Interviewer: This site on a HAD family hydrolase from Cohaesibacter mixes acidic side chains with nonpolar ones, so a binder must accommodate charge while covering greasy surface. Our binder is a nanobody, and numbering is sequential along each chain.

Target: MIKALIFDVDGILAETEEAHRRAFNDTFEFFHLDWYWSKETYHKLLRITGGKERMRAYQKAHPNGLRTLQDPEIRAIYKAKMRRYRDLLSEGLLSLRAGVKELIAHALHRGLRLAIATTAKRPHVEALCRSCWGQEADEIFEVVAACEDMGHKGAESNLYDLALDRLGLTAQECLAFEGSQSGIASAKAAGLAVYATPSLYCQQDDLSAADWVSDHIKPDHILAITTGKAGP

Starting nanobody: QVQLVESGGGLVQAGGSLRLSCGASGTILRFNPIGWYRQASGKQRELVASIHASGSTKYADSVKGRFTISRDNAKNTVYLQMNSLKPEDTAVYYCKAIVITEDGAENYWGQGTQVTVSS

A model of the two together, with the target as the first chain:
């Protein structure tokens, strides 16, 4: 019997990469760059880890721009972009994905426990929760295992293992929500069953390791899974 | 519809103890996050302690080790045990419930109970 739901944030609760793309484009305009990242351009850049690295790769691929950014300038622009991202979330420009708000409300009513396991930074998780619910993350989620909680250099640490430890539950008592091949792999490595809902940018990912795949969170199906009344 | 009722406040000497109670109709205290907040005269309301439906707790730094929040689901009541009280703990104490629905989150506040700690 499932006792807890464990959510990744980016692309699962909300399409946060679209807020990042908007923040990048707003920041490029503020710094008077001639850069604009369309959804298609950003999708290709997402193959590169790191926002500063994406800027460097974009500049290298577009050598005829108005100016060539130096490394200190790239760092300053990225810092401004992260501030703009948080402002966008606080302004309410990003909403929860379909089914998320209903699932969380119904899960709480049924006495299910809620947790977050995410590589996102805690201030971004807080900004999303304030924007979408008007609440701090820990007012909704009993456990928040975020980027800052990775803590242990050199240890093979998994945020899902940390969430399970803080919940005091076994992996078999929990259901994870993921949207990418790598996120599914992380949850499966912790022994969790996975309900996968691919994000906008992960539609082409191999999701076959997940126990369920759906285009969005379907609360009735998930709640039936938690009672053992639904199979794959 | 939902009413939160605080009780247990009063006047106490420094170093003393009080137990606040927050009662509610229905099951609101069983399935939802519940917090105690306080507001001293002329200051903003601040979180003191909170308890999740699972029993997980959080405390303000100023009260850690002195205050304990607990829940009794059979009595539909949340308690705040306050030990080693200091004059700076003087405030009106409010119980808050956060009810999460498919339309969002709603906050319910009690009327408050006065706690006065004499030096």
């Amino acid at each position: 019997m499932i006792k807890a739901l464990i959510f990744d944030v980016d692309g699962i609760l909300a399409e946060t990469e679209e807020a990042h793309r908007r923040a990048f484009n707003d920041t490029f305009e503020f710094f008077h760059l001639d850069w604009y990242w369309s959804k298609e351009t950003y999708h290709k850049l997402l193959r590169i880890t790191g926002g500063k690295e994406r800027m460097r790769a974009y500049q290298k691929a577009h050598p005829n721009g108005l100016r060539t950014l130096q490394d200190p300038e790239i760092r300053a622009i990225y810092k401004a972009k992260m501030r703009r991202y948080r402002d966008l979330l606080s302004e309410g420009l990003l909403s929860l994905r379909a089914g998320v708000k209903e699932l969380i409300a119904h899960a709480l009513h049924r006495g299910l426990r809620l947790a977050i396991a995410t590589t996102a930074k805690r201030p971004h998780v807080e900004a999303l929760c304030r924007s979408c619910w008007g609440q701090e993350a820990d007012e909704i989620f009993e456990v928040v295992a975020a980027c800052e909680d990775m803590g242990h250099k050199g240890a093979e640490s998994n945020l899902y293992d940390l969430a399970l430890d803080r919940l005091g539950l076994t992996a078999q008592e929990c259901l994870a929500f993921e949207g990418s091949q790598s996120g599914i792999a992380s949850a499966k490595a912790a022994g969790l069953a996975v309900y996968a809902t691919p994000s906008l940018y992960c539609q082409q990912d191999d999701l076959s390791a997940a126990d369920w795949v759906s285009d969005h969170i379907k609360p009735d199906h998930i709640l039936a899974i938690t009672t053992g009344k639904a199979g794959p | 519809q939902v009413q939160l009722v605080e009780s247990g406040g009063g006047l106490v000497q420094a170093g003393g103890s009080l137990r606040l109670s927050c009662g509610a109709s229905g099951t609101i205290l069983r399935f939802n996050p519940i917090g105690w907040y306080r507001q001293a005269s002329g200051k903003q309301r601040e979180l003191v302690a909170s308890i999740h439906a699972s029993g997980s707790t959080k405390y303000a730094d100023s009260v850690k080790g002195r205050f304990t929040i607990s829940r009794d689901n059979a009595k539909n009541t949340v308690y705040l045990q306050m030990n080693s009280l200091k004059p700076e703990d003087t405030a009106v104490y409010y119980c808050k419930a956060i009810v999460i629905t498919e339309d969002g989150a709603e906050n319910y506040w009690g009327q408050g109970t006065q706690v006065t700690v004499s030096s």

What holds them together?

Designer: All structures and outcomes here are model predictions, and experiments might disagree. The binder's Lys58 and Lys96 form salt bridges with target Asp138 and Glu139, while its CDR3 loop lies against helical surface. Each trial is compared with the parent, the best design so far.

Interviewer: Would I100V+G104R, in CDR3, strengthen the grip?

Designer: No, the predicted grip weakens sharply. Binder Ile100 touches target Ala105, Leu108 and Ile140, and the shorter valine loses Ile140. Arg104 finds no steady partner, although binder Asp103 gains a backbone hydrogen bond to target Lys101. Either swap could be responsible.

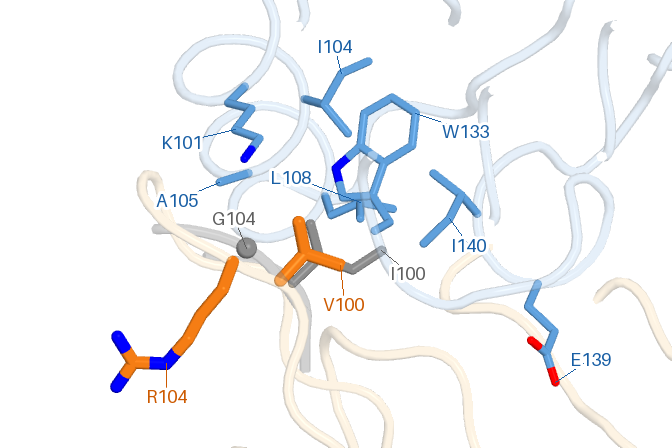
I100V+G104R near target Leu108, Trp133 and Ile140, with old side chains gray, new ones orange and target residues blue. Each close-up shows one of several predicted models, with close polar atoms joined by dashes; the text goes by what most predictions agree on, which may be fewer bonds.

Interviewer: If I introduce S54T in CDR2, does binding go down?

Designer: Yes, predicted binding drops. Threonine still rests against target Arg113 but loses serine's hydrogen bond to target Glu142. Its extra methyl may turn the hydroxyl away.

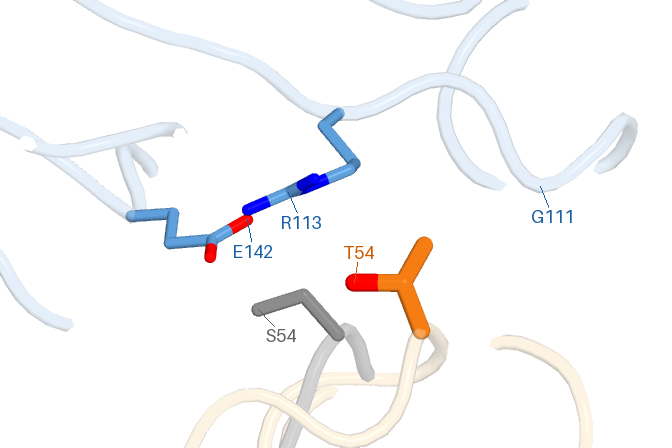
S54T beside target Arg113 and Glu142.

Interviewer: Is E102Y, in CDR3, a gain, a loss or neutral?

Designer: A large predicted loss. The binder's Glu102 sits near the target's own Glu102. Tyrosine removes that like-charge pairing, touches target Ala105 and hydrogen-bonds to target His106. These seemingly helpful contacts leave the loss unexplained.

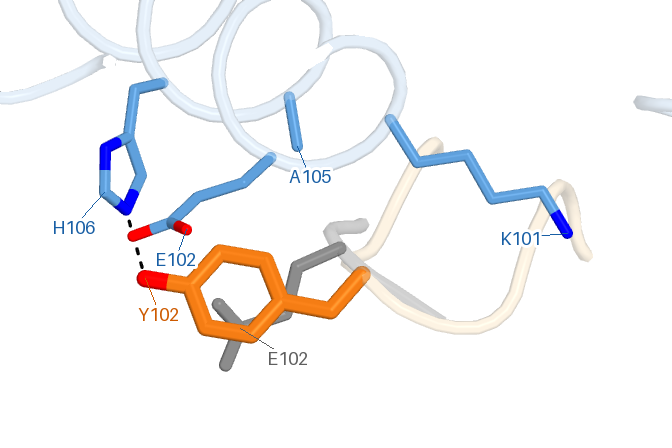
E102Y near target Glu102, Ala105 and His106.

Interviewer: Is S54L+E102D better, worse or a tie?

Designer: Far worse, by prediction. Leu54 cannot hydrogen-bond to target Glu142 and only grazes target Gly111 and Arg113. Asp102 keeps the like-charge pairing. The missing bond echoes S54T, but the costs cannot be separated.

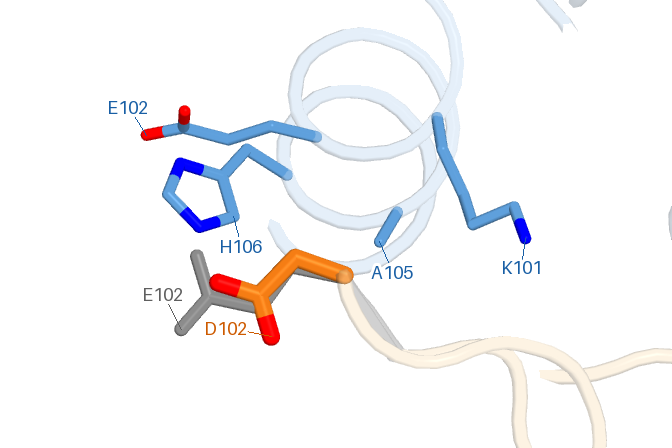
E102D near target Lys101, Glu102 and His106.

Interviewer: In the model, does A105L in CDR3 tighten or loosen the complex?

Designer: It loosens the modelled complex. Binder Ala105 lies against target Trp133 and Gln135. Leucine keeps Trp133 and reaches target Ala105 and Leu108, but leaves Gln135. Other contacts shift, and binder Ile100 loses target Ile140, suggesting that the bulk displaces the loop.

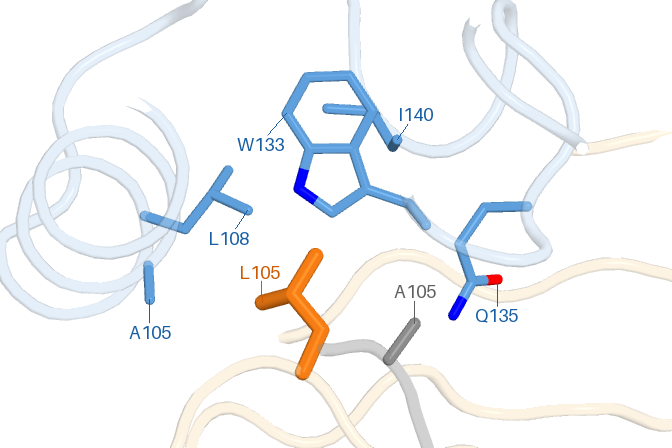
A105L among target Leu108, Trp133 and Gln135.

Interviewer: Does S56T+A105S favor or disfavor binding?

Designer: Neither, in the prediction. Thr56 in CDR2 adds a hydrogen bond to target Glu142. Ser105 trades packing on target Trp133 for bonds to its backbone and to Gln135. The new bonds may merely replace ones made with water. The starting design remains the parent.

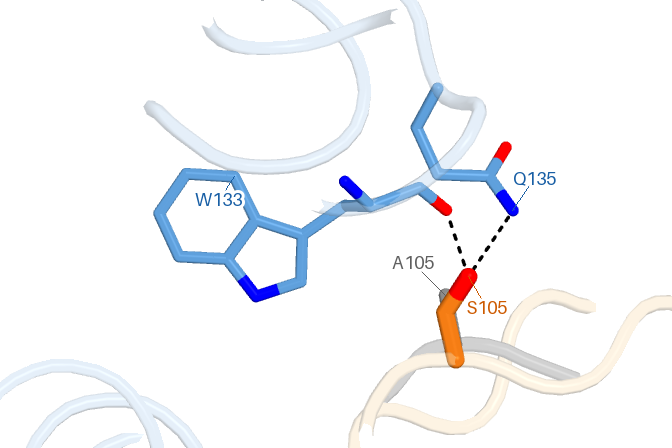
A105S beside target Trp133 and Gln135.

Interviewer: Would H52F, in CDR2, give a firmer hold?

Designer: Yes, it strengthens predicted binding and becomes the parent. Histidine touches only target Glu142, whereas phenylalanine also covers target Glu139 and Phe141. The nonpolar ring probably fits this stretch more snugly. Elsewhere, binder Glu102 gains a hydrogen bond to target His106.

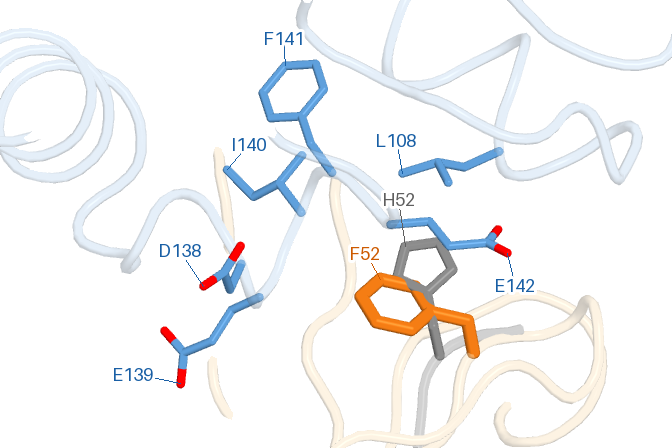
H52F against target Glu139, Phe141 and Glu142.

Interviewer: And with I100A, does binding fall?

Designer: Yes, it is predicted to fall. Alanine keeps target Leu108 and picks up His109, but gives up Ala105 and Ile140. Binder Phe31 also loses target His109, and binder Lys58 loses a bond to the backbone of target Glu142. As with valine, the side chain seems too short for this nonpolar patch.

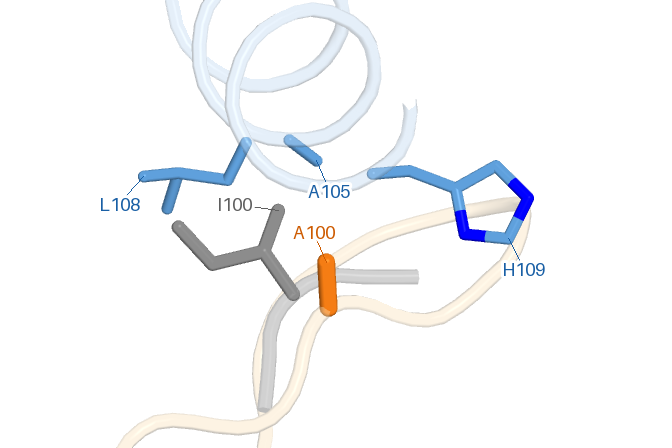
I100A near target Ala105, Leu108 and His109, with the old binder overlaid on the new pose.

Interviewer: How would you label E102Y on this parent?

Designer: A predicted loss. Glutamate and tyrosine both touch target Glu102 and hydrogen-bond to target His106, so the ring adds no partner. Again, removing the like charge fails to help, and the contacts don't say why.

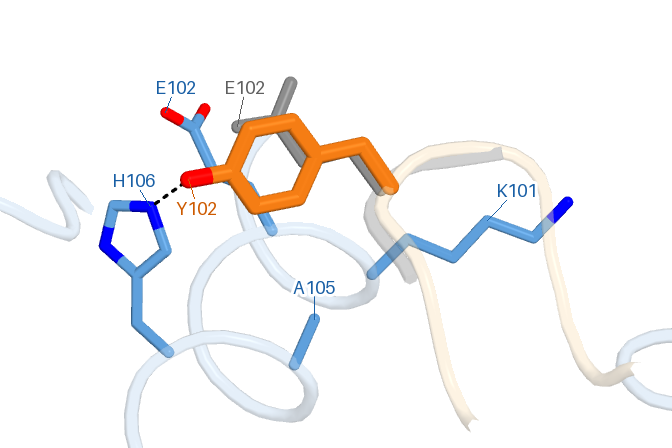
E102Y beside target Glu102 and His106.

Interviewer: Which tag fits E102L+G104W: better, worse or tie?

Designer: Worse, as computed. Leu102 keeps the packing but cannot hydrogen-bond to target His106. Trp104, for all its size, only brushes target Trp133, as glycine does. Binder Ile100 gains target Ile104, evidently without compensating, and neither swap can be singled out.

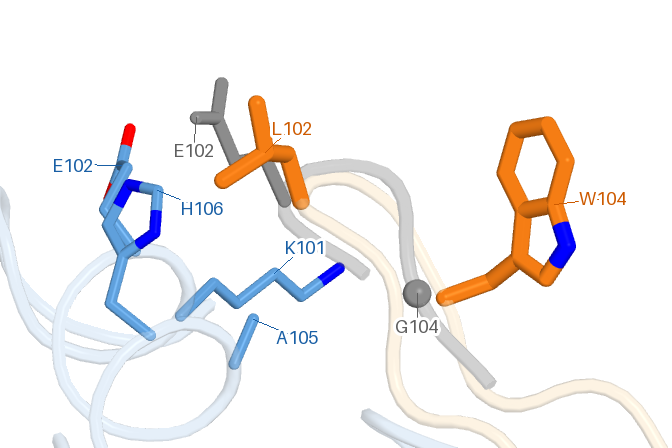
E102L+G104W near target Lys101, Glu102 and His106.

Interviewer: Does N32H+S56L make the modelled complex tighter or looser?

Designer: Tighter, in the model, so both swaps carry forward. In CDR1, Asn32 has no steady contact, while histidine just reaches target Leu108. Leu56 lies on target Glu142 as serine does, perhaps covering more of its carbon stem. Contact with target Glu139 passes from binder Phe52 to Pro33. These small changes don't clearly explain the gain.

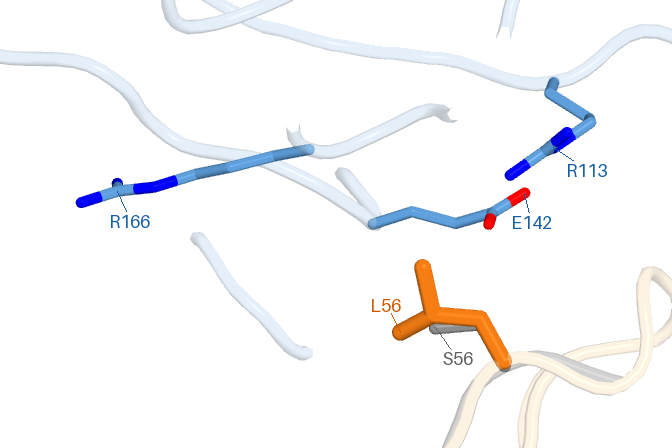
S56L near target Arg113, Glu142 and Arg166.

Interviewer: What does F52I+E102D do for binding?

Designer: It strongly disfavors predicted binding. Ile52 keeps target Glu142 but loses Phe141, and Asp102 still bonds to target His106 but no longer packs against it. Binder Tyr37 and Lys58 also lose hydrogen bonds to target Glu139 and the Glu142 backbone. Losing the ring may unsettle this region, though aspartate could contribute.

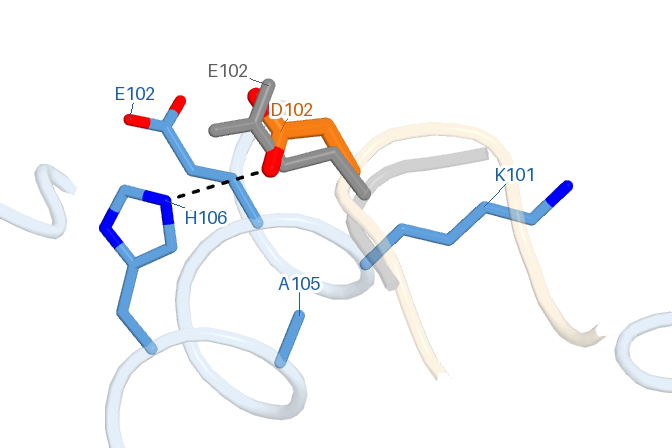
E102D beside target Glu102 and His106.

Interviewer: Would P33L+A53R strengthen the grip?

Designer: Yes, the predicted grip strengthens, making this the parent. Leu33 in CDR1 rests on target Glu139, as proline does. In CDR2, Arg53 hydrogen-bonds to the backbone of target Leu108, where alanine has no steady contact. Binder His32 now packs on target Ile140 and bonds to its backbone, while binder Ile98 leaves target Gln135. Replacing proline may let CDR1 settle, but the credit belongs to the pair.

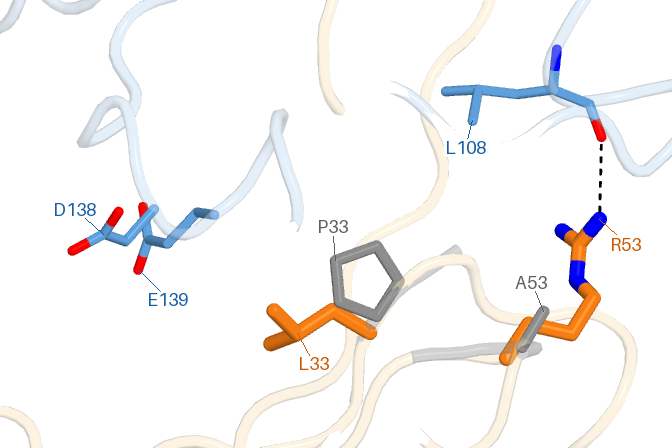
P33L+A53R near target Leu108, Asp138 and Glu139.

Interviewer: If I introduce R53V+S54Y, does binding go down?

Designer: Yes, the prediction has it dropping. Val53 loses the backbone bond to target Leu108. Tyr54 keeps serine's contacts and adds packing on target Glu142, yet binder Phe52 and Ile100 lose target Phe141 and Ile140, respectively. Keeping the bond to Glu142 is not enough here.

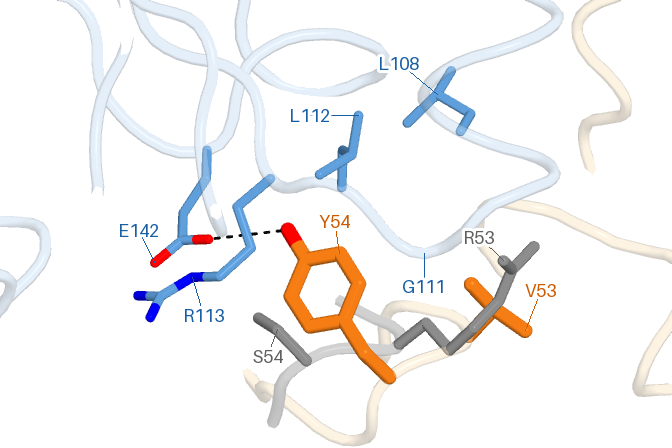
R53V+S54Y near target Leu108, Arg113 and Glu142.

Interviewer: Gain, loss or neutral for E102S?

Designer: Neutral in the model, so the parent stays. Serine only skims target Lys101, Glu102 and Ala105, shedding both the like-charge pairing and the bond to target His106. Those effects may cancel, and the bond appears dispensable.

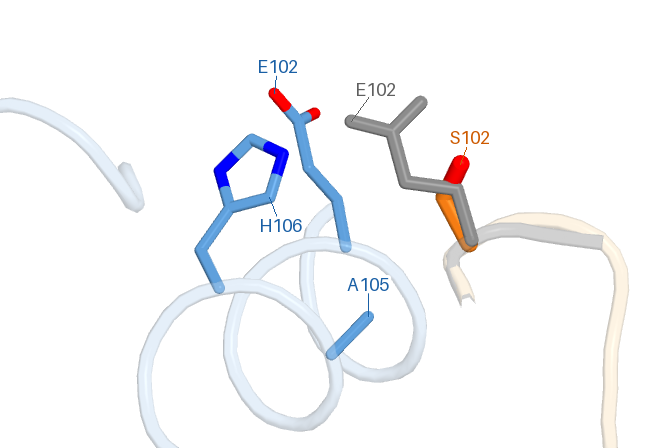
E102S near target Glu102, Ala105 and His106.

Interviewer: Is H32Y+F52W better, worse or a tie?

Designer: Worse, by prediction. Tyr32 keeps histidine's packing on target Leu108 and Ile140, but loses its bond to the backbone of target Glu139. Trp52 spreads along target Asp138 through Glu142. That wider coverage may fail to repay the lost bond, or may itself crowd the site.

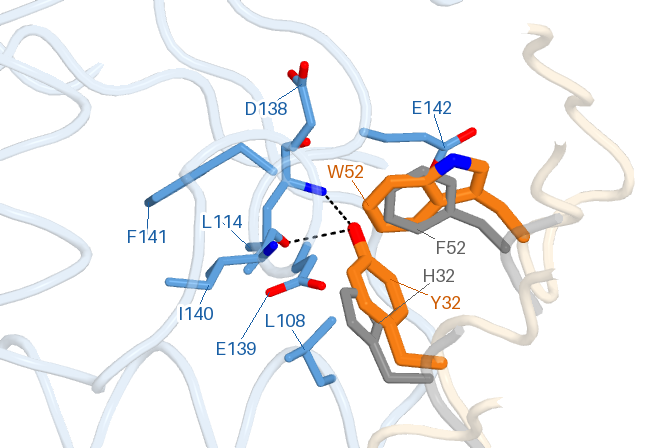
H32Y+F52W near target Leu108, Glu139, Ile140 and Phe141.

Interviewer: Does D103W, in CDR3, tighten or loosen the modelled complex?

Designer: Neither; modelled binding is about unchanged, and the swap is not kept. Both side chains only graze target Lys101, suggesting that this position faces mostly solvent. Binder Glu102 loses its packing on target His106 at no apparent cost.

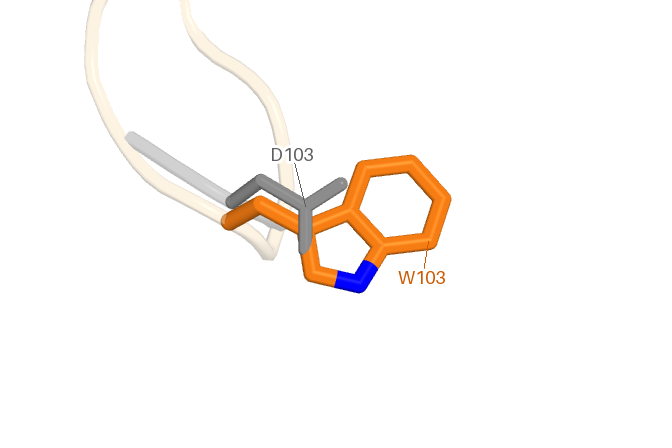
D103W, with no target residue close enough to be drawn.

Interviewer: Which design comes out best overall?

Designer: The one carrying N32H+P33L+H52F+A53R+S56L. It is predicted to bind far better than the start, with a confidently modelled interface.

Final nanobody: QVQLVESGGGLVQAGGSLRLSCGASGTILRFHLIGWYRQASGKQRELVASIFRSGLTKYADSVKGRFTISRDNAKNTVYLQMNSLKPEDTAVYYCKAIVITEDGAENYWGQGTQVTVSS

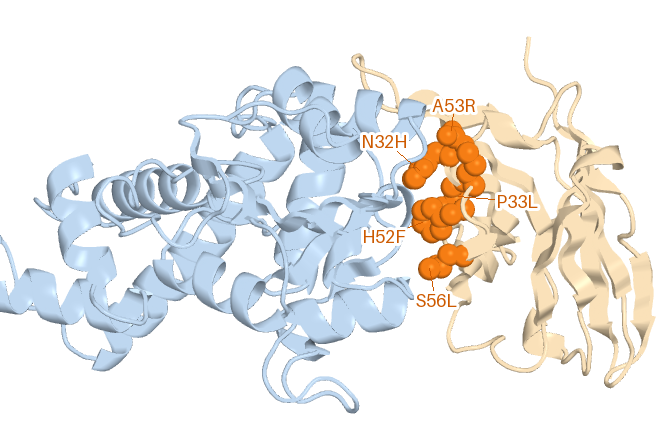
The final complex, with the target pale blue, the binder pale orange and side chains that differ from the start as orange spheres.

Interviewer: What does this target want from a binder?

Designer: The predictions favor close coverage of target Asp138 through Glu142 and nearby Leu108. On the binder, that means an aromatic ring at 52, where phenylalanine does best, a small hydroxyl at 54 bonding to target Glu142, and isoleucine's reach at 100 across target Leu108 and Ile140. Binder His32 and Arg53 bond to the target backbone, and leucines at 33 and 56 lie on its glutamates, though all these arrive in pairs. Binder Lys58, Lys96 and Tyr37 supply charged and polar partners for target Asp138 and Glu139, but no trial replaces them.

The predictions disfavor shortening binder position 100, putting threonine at 54, or adding bulk at 102 or 105. Designs with large residues at 104 or aspartate at 102 also fare poorly, though always alongside another swap. Position 102 does equally well with glutamate or serine, and 103 tolerates tryptophan without benefit.